The nanobody covered a patch of YahA, from Enterobacteriaceae, where a helix near the N terminus lay beside two strands, their connecting turn and the start of a later helix. This surface mixed aromatic and aliphatic side chains with acidic ones.

Target sequence: MENHAKFVATEILNQLGGNRFIAMTGAKNFACFDENGESGLCFRLPSNFAMKGINLVKIKLTFSDTYLVTFSRVRGATVKEISKFDNIYCDQLECLFNEQTGLATRL

Starting nanobody: EVQVVESGGGLVQPGGSLRLSCAASGFTFSSRNNAVAWYRQAPGNQHERVAIIYGDGYTEYPDSVKGRFTISRDNAKNTGYLQMNSLKSEDTAVYYCARHTGIGASPGGERYWGQGTQVTVSS

The two are predicted to dock like this:
């Protein structure tokens, strides 16, 4: 279970662009997770980087082999969901991230 | 060129067993990024994924077949398998093997390779 969550999270980060993604966006605090057998990647963004104060991104691989992507704003103990998208494929991740956060993922 | 060929289907009585095979060419199942999945489609229905084995060996099944179906692969033969036990009439369908070139991949032409193999469960 935990080894698979790490496998899934690693593959999602690679699909986002890996080290290029990190360098371009400032993404940090990467963690894998598992929610009832559905694994994914979550990470933070610096507080002044993304539109709408988005600073938490969660990407979950659902049983349908699509992603559920959640963009949130964390302020202290408060988490506010800004947007959520289901049925996302791996080749849509960068575009969705750019549209929601305003951050470029490529030079 | 990437191809998969399904085989092993047939007519079987309720409660019976079949083992389906998925022979791959143009890629290797052992690649970390490749998952192998089995889908089925009965007339008038949408495709249903009945098993997947990820590059790390992790497997998933829907509740409708869990405990009855087992997906596996033989990396030396570059072949995937679906062992189907305790078959029921509702398992009647054409079964397709699919390669996924990574998790979350678009379902384009890569989900349904080959012609499929018919499984019929009937008295």
């Amino acid at each position: 279970m935990e080894n698979h969550a790490k496998f899934v999270a690693t593959e999602i980060l690679n699909q986002l662009g890996g080290n290029r993604f990190i360098a371009m966006t400032g993404a940090k605090n990467f963690a894998c997770f598992d929610e009832n057998g559905e694994s994914g990647l979550c990470f933070r963004l610096p507080s002044n980087f993304a539109m709408k104060g988005i600073n938490l991104v969660k990407i979950k691989l659902t049983f349908s082999d699509t992603y559920l992507v959640t963009f949130s704003r964390v302020r202290g103990a408060t988490v506010k969901e800004i947007s959520k998208f289901d049925n996302i494929y791996c080749d849509q991740l960068e575009c969705l991230f750019n549209e929601q956060t305003g951050l470029a993922t490529r030079l | 060129e990437v191809q998969v060929v399904e085989s092993g289907g047939g007519l079987v009585q309720p409660g019976g067993s079949l083992r389906l095979s998925c022979a791959a060419s143009g890629f290797t199942f052992s690649s970390r990024n490749n998952a192998v999945a089995w889908y089925r489609q009965a007339p008038g229905n949408q495709h249903e994924r009945v098993a997947i084995i990820y590059g790390d060996g992790y497997t998933e099944y829907p509740d409708s077949v869990k405990g009855r179906f087992t997906i596996s692969r033989d990396n030396a033969k570059n072949t995937g398998y679906l062992q189907m036990n305790s078959l029921k009439s509702e398992d009647t369908a054409v079964y397709y093997c699919a390669r996924h070139t990574g998790i979350g991949a678009s379902p384009g032409g890569e989900r349904y390779w080959g012609q499929g193999t018919q499984v019929t469960v009937s008295s």

All structures and changes in binding were predicted by computation, and none was checked by experiment. Residues were numbered sequentially along each chain, not by an antibody scheme. Each variant was built on the running best, initially the starting nanobody, and compared with it.

## Variant 1: I103K

Ile103, in the binder's CDR3, rested against the target's Val8, Glu11 and Leu61, while its backbone hydrogen-bonded to Gln15 and Tyr67. With I103K, the nanobody was predicted to bind much more weakly. No reliable pose emerged, but placing a charge in this largely nonpolar site was probably costly, even with Glu11 nearby.

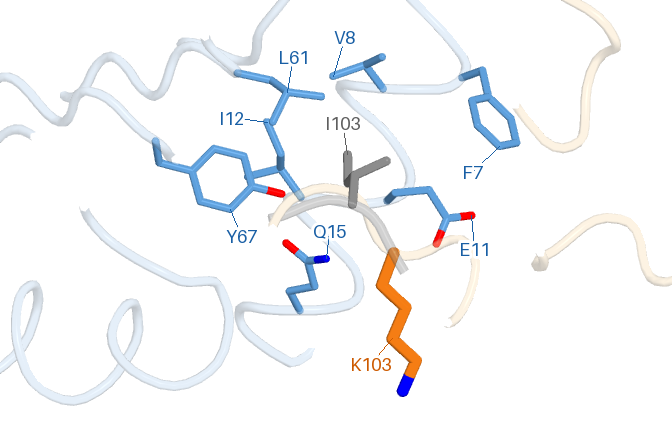
I103K near target Val8, Glu11 and Leu61, with the old side chain gray, the new one orange and target residues blue. Each close-up shows one of several predicted models, with close polar atoms joined by dashes; some don't hold up in repeat predictions, and the text doesn't count them.

## Variant 2: G104L

G104L replaced a CDR3 glycine whose backbone hydrogen-bonded to the target's Asp65 and Cys90. The variant was predicted to bind more weakly and could not be placed with confidence. Leucine may have been too bulky where the loop approached YahA so closely.

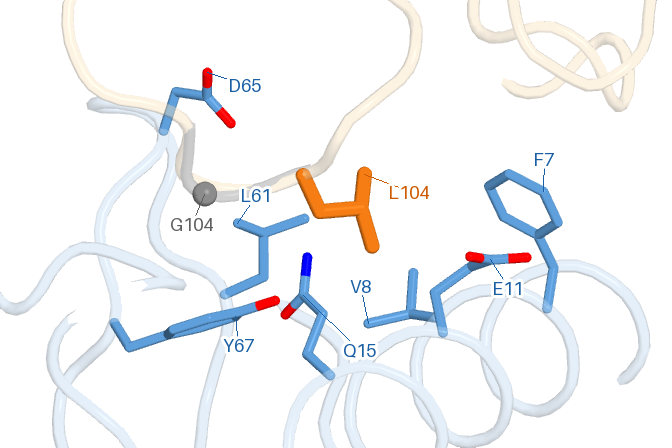
G104L with target Leu61, Asp65 and Tyr67.

## Variant 3: D56I

In CDR2, Asp56 hydrogen-bonded to the target's His4 and lay against both His4 and Phe7. The D56I variant was predicted to bind far more weakly. Its pose was uncertain, although a likely cause was that the isoleucine side chain could not form the hydrogen bond.

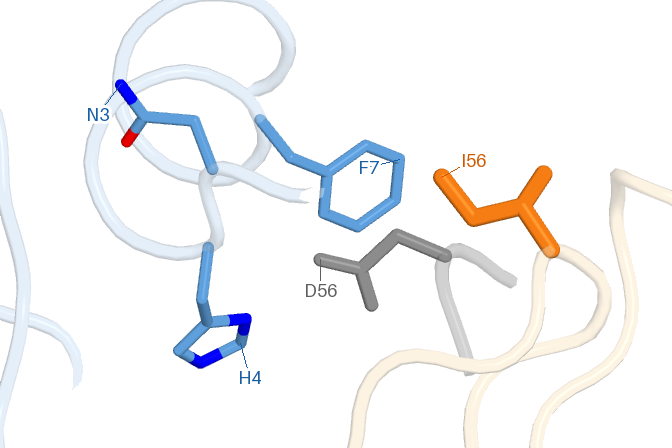
D56I with target Asn3, His4 and Phe7.

## Variant 4: Y54R

Y54R exchanged a CDR2 tyrosine that leaned on the target's His4 for arginine. This nanobody was predicted to bind much more weakly, with no dependable arrangement of the complex. A flexible, charged chain was presumably a poor substitute for an aromatic ring against the helix.

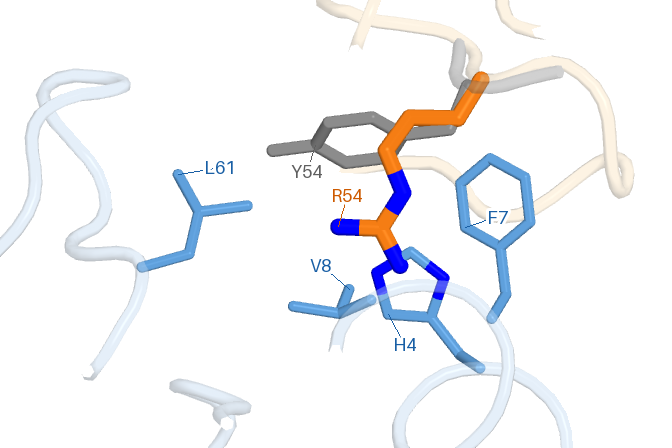
Y54R, laid onto the earlier design's pose, with target His4, Phe7, Val8 and Leu61.

## Variant 5: D56L+Y61L+I103K

D56L+Y61L+I103K altered the binder's Asp56, which met target His4 and Phe7, its Tyr61, which had no stable contact, and its Ile103, which met target Val8, Glu11 and Leu61. The combination was predicted to bind far more weakly and gave no trustworthy pose. I103K alone had done comparable harm, so the other mutations could not be judged.

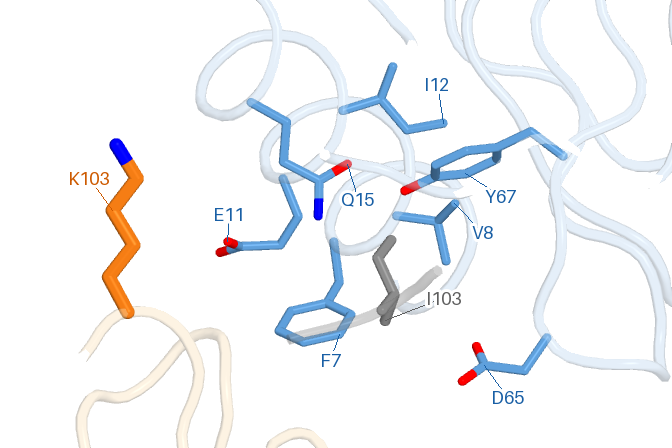
I103K in this variant, laid onto the earlier design's pose, with target Phe7, Val8 and Glu11.

## Variant 6: H100R

His100 in CDR3 formed a hydrogen bond with the target's Asp65. With H100R, the nanobody was predicted to bind more tightly, and it became the running best. Arg100 lay against Asp65 and made a salt bridge with it, while the binder's Arg32 lost contact with target Phe7. Arginine, more reliably charged than histidine, probably made a better partner for the carboxylate.

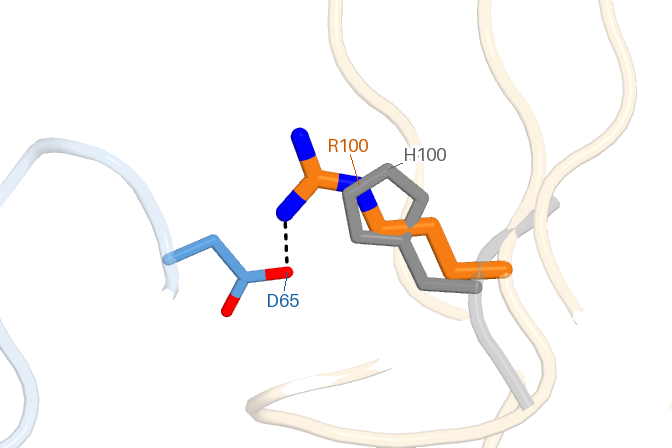
H100R with target Asp65.

## Variant 7: A105R

A105R lengthened a CDR3 residue that only grazed the target's Asp65, Tyr89 and Cys90. Predicted binding was essentially unchanged, and the mutation was set aside. Arg105 remained just as marginal, apparently finding no partner for its charge, and the binder's Arg100 lost its close packing against Asp65.

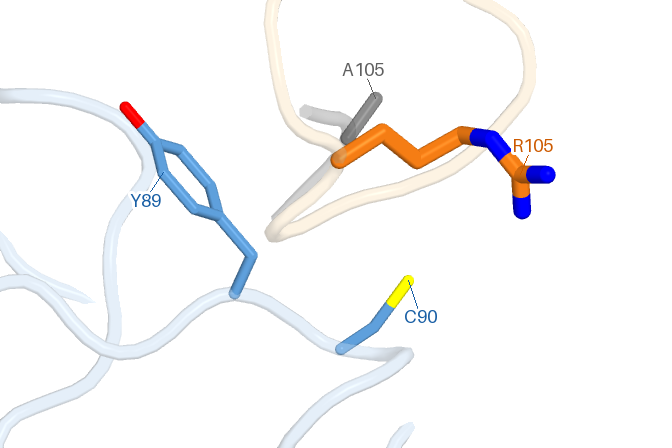
A105R with target Tyr89 and Cys90.

## Variant 8: N33I

Asn33 in CDR1 made only glancing contact with the target's Glu11. The N33I variant was predicted to bind more weakly and was not kept. Ile33 pressed against Glu11, so in this setting it may have shielded the carboxylate from water without offering a hydrogen bond.

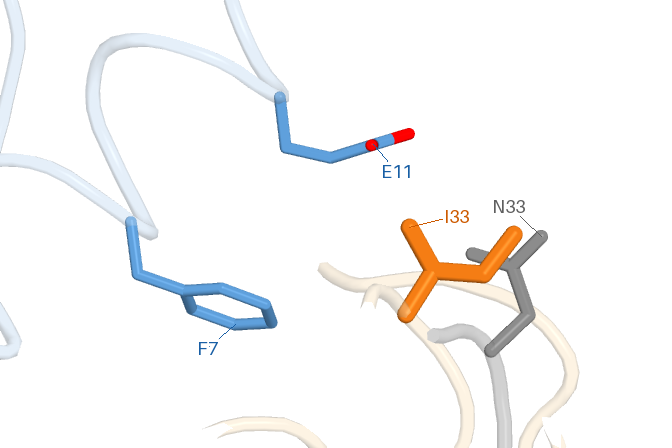
N33I with target Phe7 and Glu11.

## Variant 9: Y58N

Y58N shortened a CDR2 residue that rested on the target's His4. The result was predicted to bind much more weakly. Asn58 still reached His4, suggesting that a small amide could not replace the broad face of a ring.

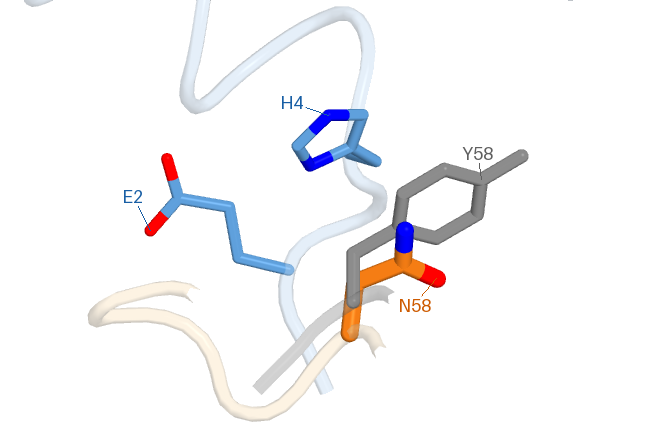
Y58N with target Glu2 and His4.

## Variant 10: G104A+A105R+P107R

G104A+A105R+P107R changed a stretch of CDR3. The Gly104 backbone had bonded to target Asp65 and Cys90, Ala105 had skimmed the same area, and Pro107 had rested on target Tyr89. The variant was predicted to bind more tightly, and all three mutations were carried forward.

Ala104 now touched target Tyr67, while Arg105 took over the backbone bonding to Asp65 and Cys90 and lay against Asp65 and Tyr89. Arg107 stretched across target Tyr89, Asp91 and Gln92, forming a salt bridge and a backbone hydrogen bond with Asp91. Elsewhere in the binder, Arg49 gained a salt bridge to Asp65, Ile103 gained target Phe7 but lost its bond to Gln15, and Ser106 drew back from Tyr89. Better charge pairing was a plausible cause, but this variant alone could not apportion the credit.

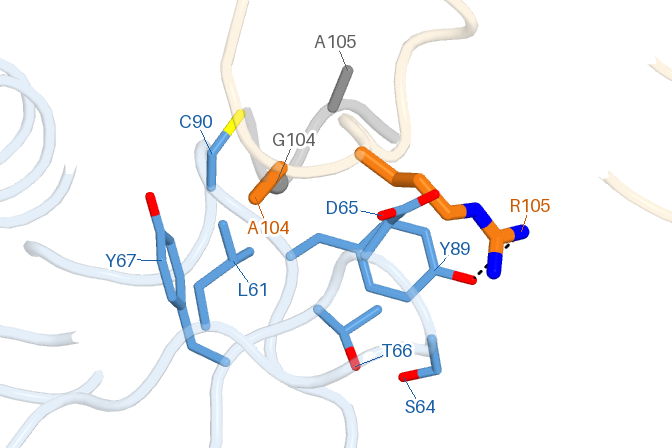
G104A and A105R with target Asp65, Tyr67, Tyr89 and Cys90.

## Variant 11: G55L+Y58A+I103F

Before G55L+Y58A+I103F, the binder's Gly55 brushed target Phe7, its Tyr58 met target His4, and its Ile103 sat among target Phe7, Val8, Glu11 and Leu61. The variant was predicted to bind far more weakly. Leu55 made no lasting contact, whereas Ala58 and Phe103 kept their predecessors' partners. Loss of the ring at 58 or crowding at 103 could have contributed, but the effects were not separable.

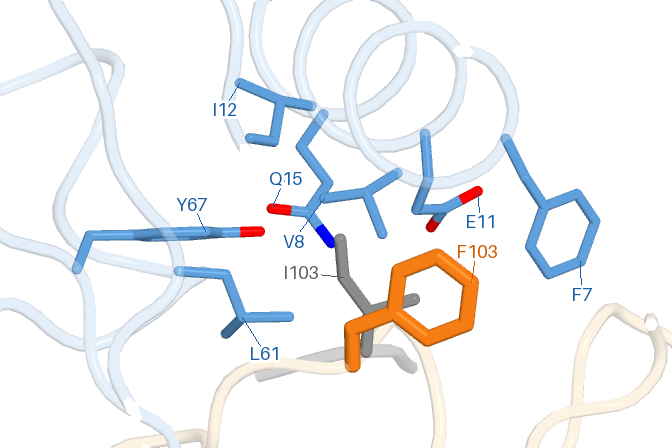
I103F with target Phe7, Val8, Glu11 and Leu61.

## Variant 12: N33I

N33I was now made alongside the remodelled CDR3, with the binder's Asn33 still at the fringe of target Glu11. This time the nanobody was predicted to bind more tightly, and it became the running best. Ile33 had no stable target contact. However, the binder's Asn34 gained packing against target Phe7 and a hydrogen bond to Glu11, and framework Tyr39 bonded to target Asp65. The benefit was probably indirect and dependent on the surrounding sequence, since isoleucine no longer pressed on Glu11 as it had in variant 8.

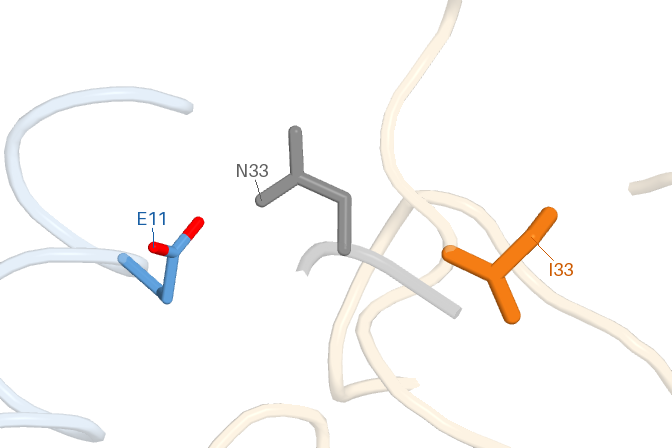
N33I with target Glu11.

## Variant 13: S106Y

S106Y enlarged a CDR3 serine that scarcely reached the target's Tyr89, Cys90 and Asp91. The variant was predicted to bind about as tightly as the running best, which was retained. Tyr106 settled against Cys90 and Asp91, but the added contact seemed to contribute little.

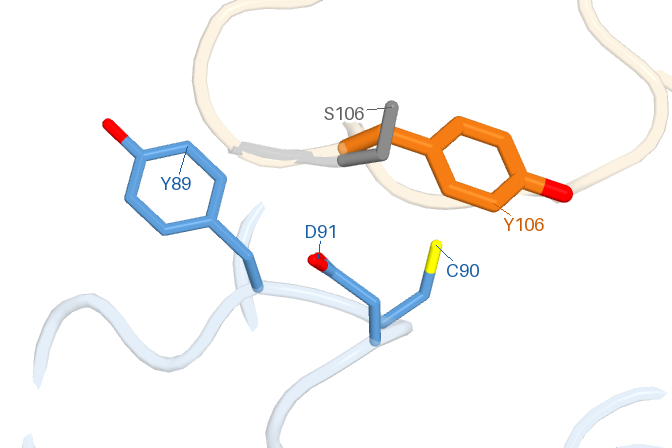
S106Y with target Tyr89, Cys90 and Asp91.

## Variant 14: Y58L

Y58L put an aliphatic side chain in place of the binder's ring against target His4. The nanobody was predicted to bind much more weakly, although Leu58 maintained the contact. Since neither polar asparagine nor nonpolar leucine could stand in, the size or aromatic character of tyrosine probably mattered.

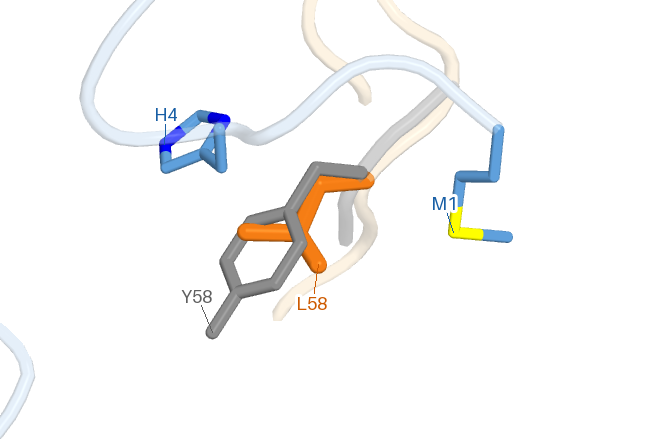
Y58L with target Met1 and His4.

## Variant 15: R100K

The binder's Arg100 formed a salt bridge with target Asp65, and R100K preserved its charge. This variant was predicted to bind far more weakly. Lys100 kept the bridge, and the binder's Arg105 gained a hydrogen bond to target Tyr89, but Asn34 and Tyr39 lost the contacts acquired in variant 12. Arginine's flat guanidinium group may have organized the interface in a way that charge alone could not.

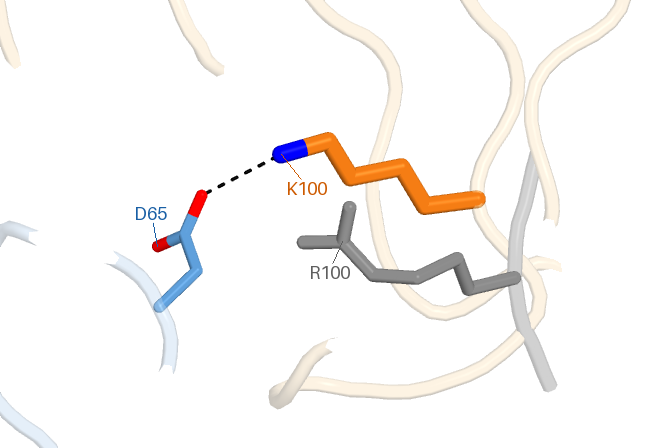
R100K with target Asp65.

## Variant 16: R107P

R107P restored the original proline where the binder's arginine engaged target Tyr89, Asp91 and Gln92. After this reversion, the nanobody was predicted to bind much more weakly. Pro107 touched only Tyr89, and the binder's Asn34 and Tyr39 lost their contacts, although its Ile103 and Ala104 gained some. By isolating one mutation from variant 10, this comparison showed that Arg107 mattered in the running best, probably through pairing with Asp91.

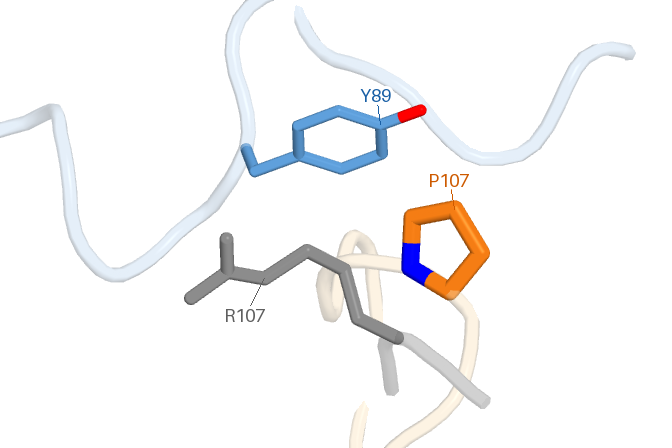
R107P with target Tyr89, the old binder laid onto the new pose.

## Variant 17: S106I

S106I introduced a branched side chain where the binder's serine lightly brushed target Tyr89, Cys90 and Asp91. No appreciable change in binding was predicted, so serine stayed. Like tyrosine, Ile106 lay against Cys90 and Asp91, suggesting a position that accepted bulk without rewarding it.

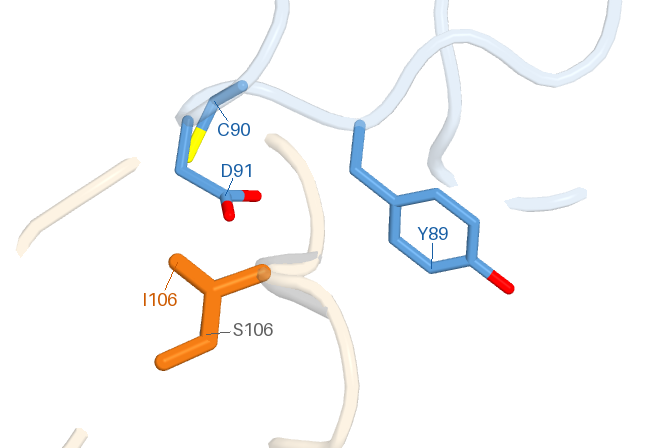
S106I with target Tyr89, Cys90 and Asp91.

## Variant 18: D56L

D56L, now made alone, replaced the CDR2 aspartate that hydrogen-bonded to target His4 and touched Phe7. The variant was predicted to bind far more weakly. Leu56 had no persistent contact, the binder's Asn34 lost target Phe7 and Glu11, and its Tyr54 lost target Leu61. A new hydrogen bond from the binder's Glu60 to His4 evidently did not compensate. As with D56I, the result pointed to a need for a short, polar side chain.

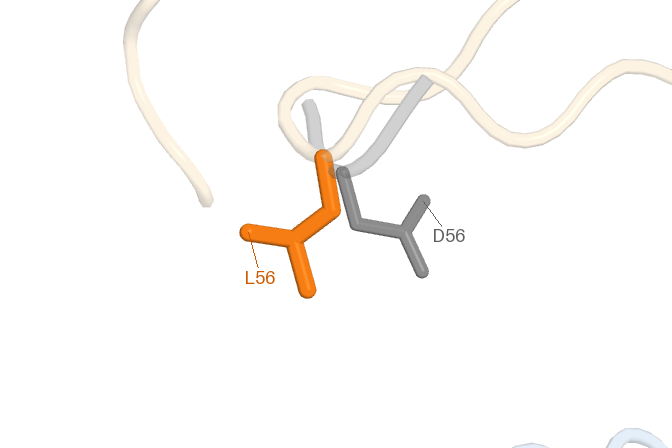
D56L, with the old binder laid onto the new pose and no target residue close enough to be drawn.

## The resulting design

The best design overall was variant 12, which carried N33I+H100R+G104A+A105R+P107R. It had a confidently modelled interface and was predicted to bind much more tightly than the starting nanobody.

Final sequence: EVQVVESGGGLVQPGGSLRLSCAASGFTFSSRINAVAWYRQAPGNQHERVAIIYGDGYTEYPDSVKGRFTISRDNAKNTGYLQMNSLKSEDTAVYYCARRTGIARSRGGERYWGQGTQVTVSS

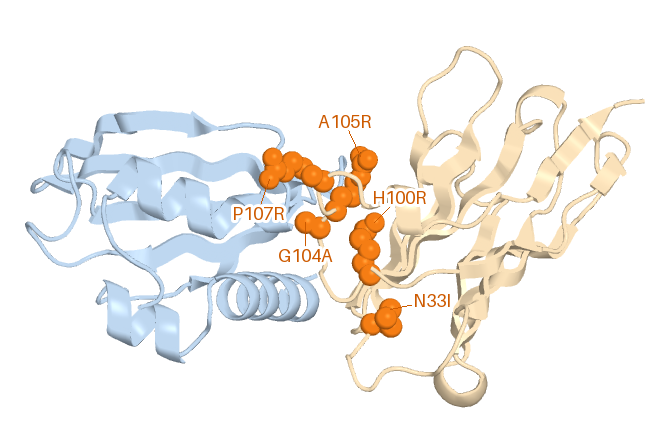
The final complex, with YahA pale blue, the nanobody pale orange and side chains that differ from the start as orange spheres.

The predictions favored a binder that met YahA's acidic residues with arginine, at position 100 for Asp65 and at 107 for Asp91, with framework Tyr39 and Arg49 also engaging Asp65. Around the target's His4 and Phe7, they favored aromatic residues at binder positions 54 and 58 and a hydrogen-bonding aspartate at 56. Between these regions, the binder's Ile103 covered the nonpolar patch at target Val8 and Leu61, followed by a small residue at 104 and a backbone bonded to Asp65 and Cys90. Isoleucine at 33 helped only after CDR3 had been remodelled, and extra bulk at 106 made little difference.

The changes to avoid, by the same predictions, were lysine at 100 or 103, proline at 107, a bulky residue at 104, an aliphatic one at 56, and loss of the ring at 54 or 58.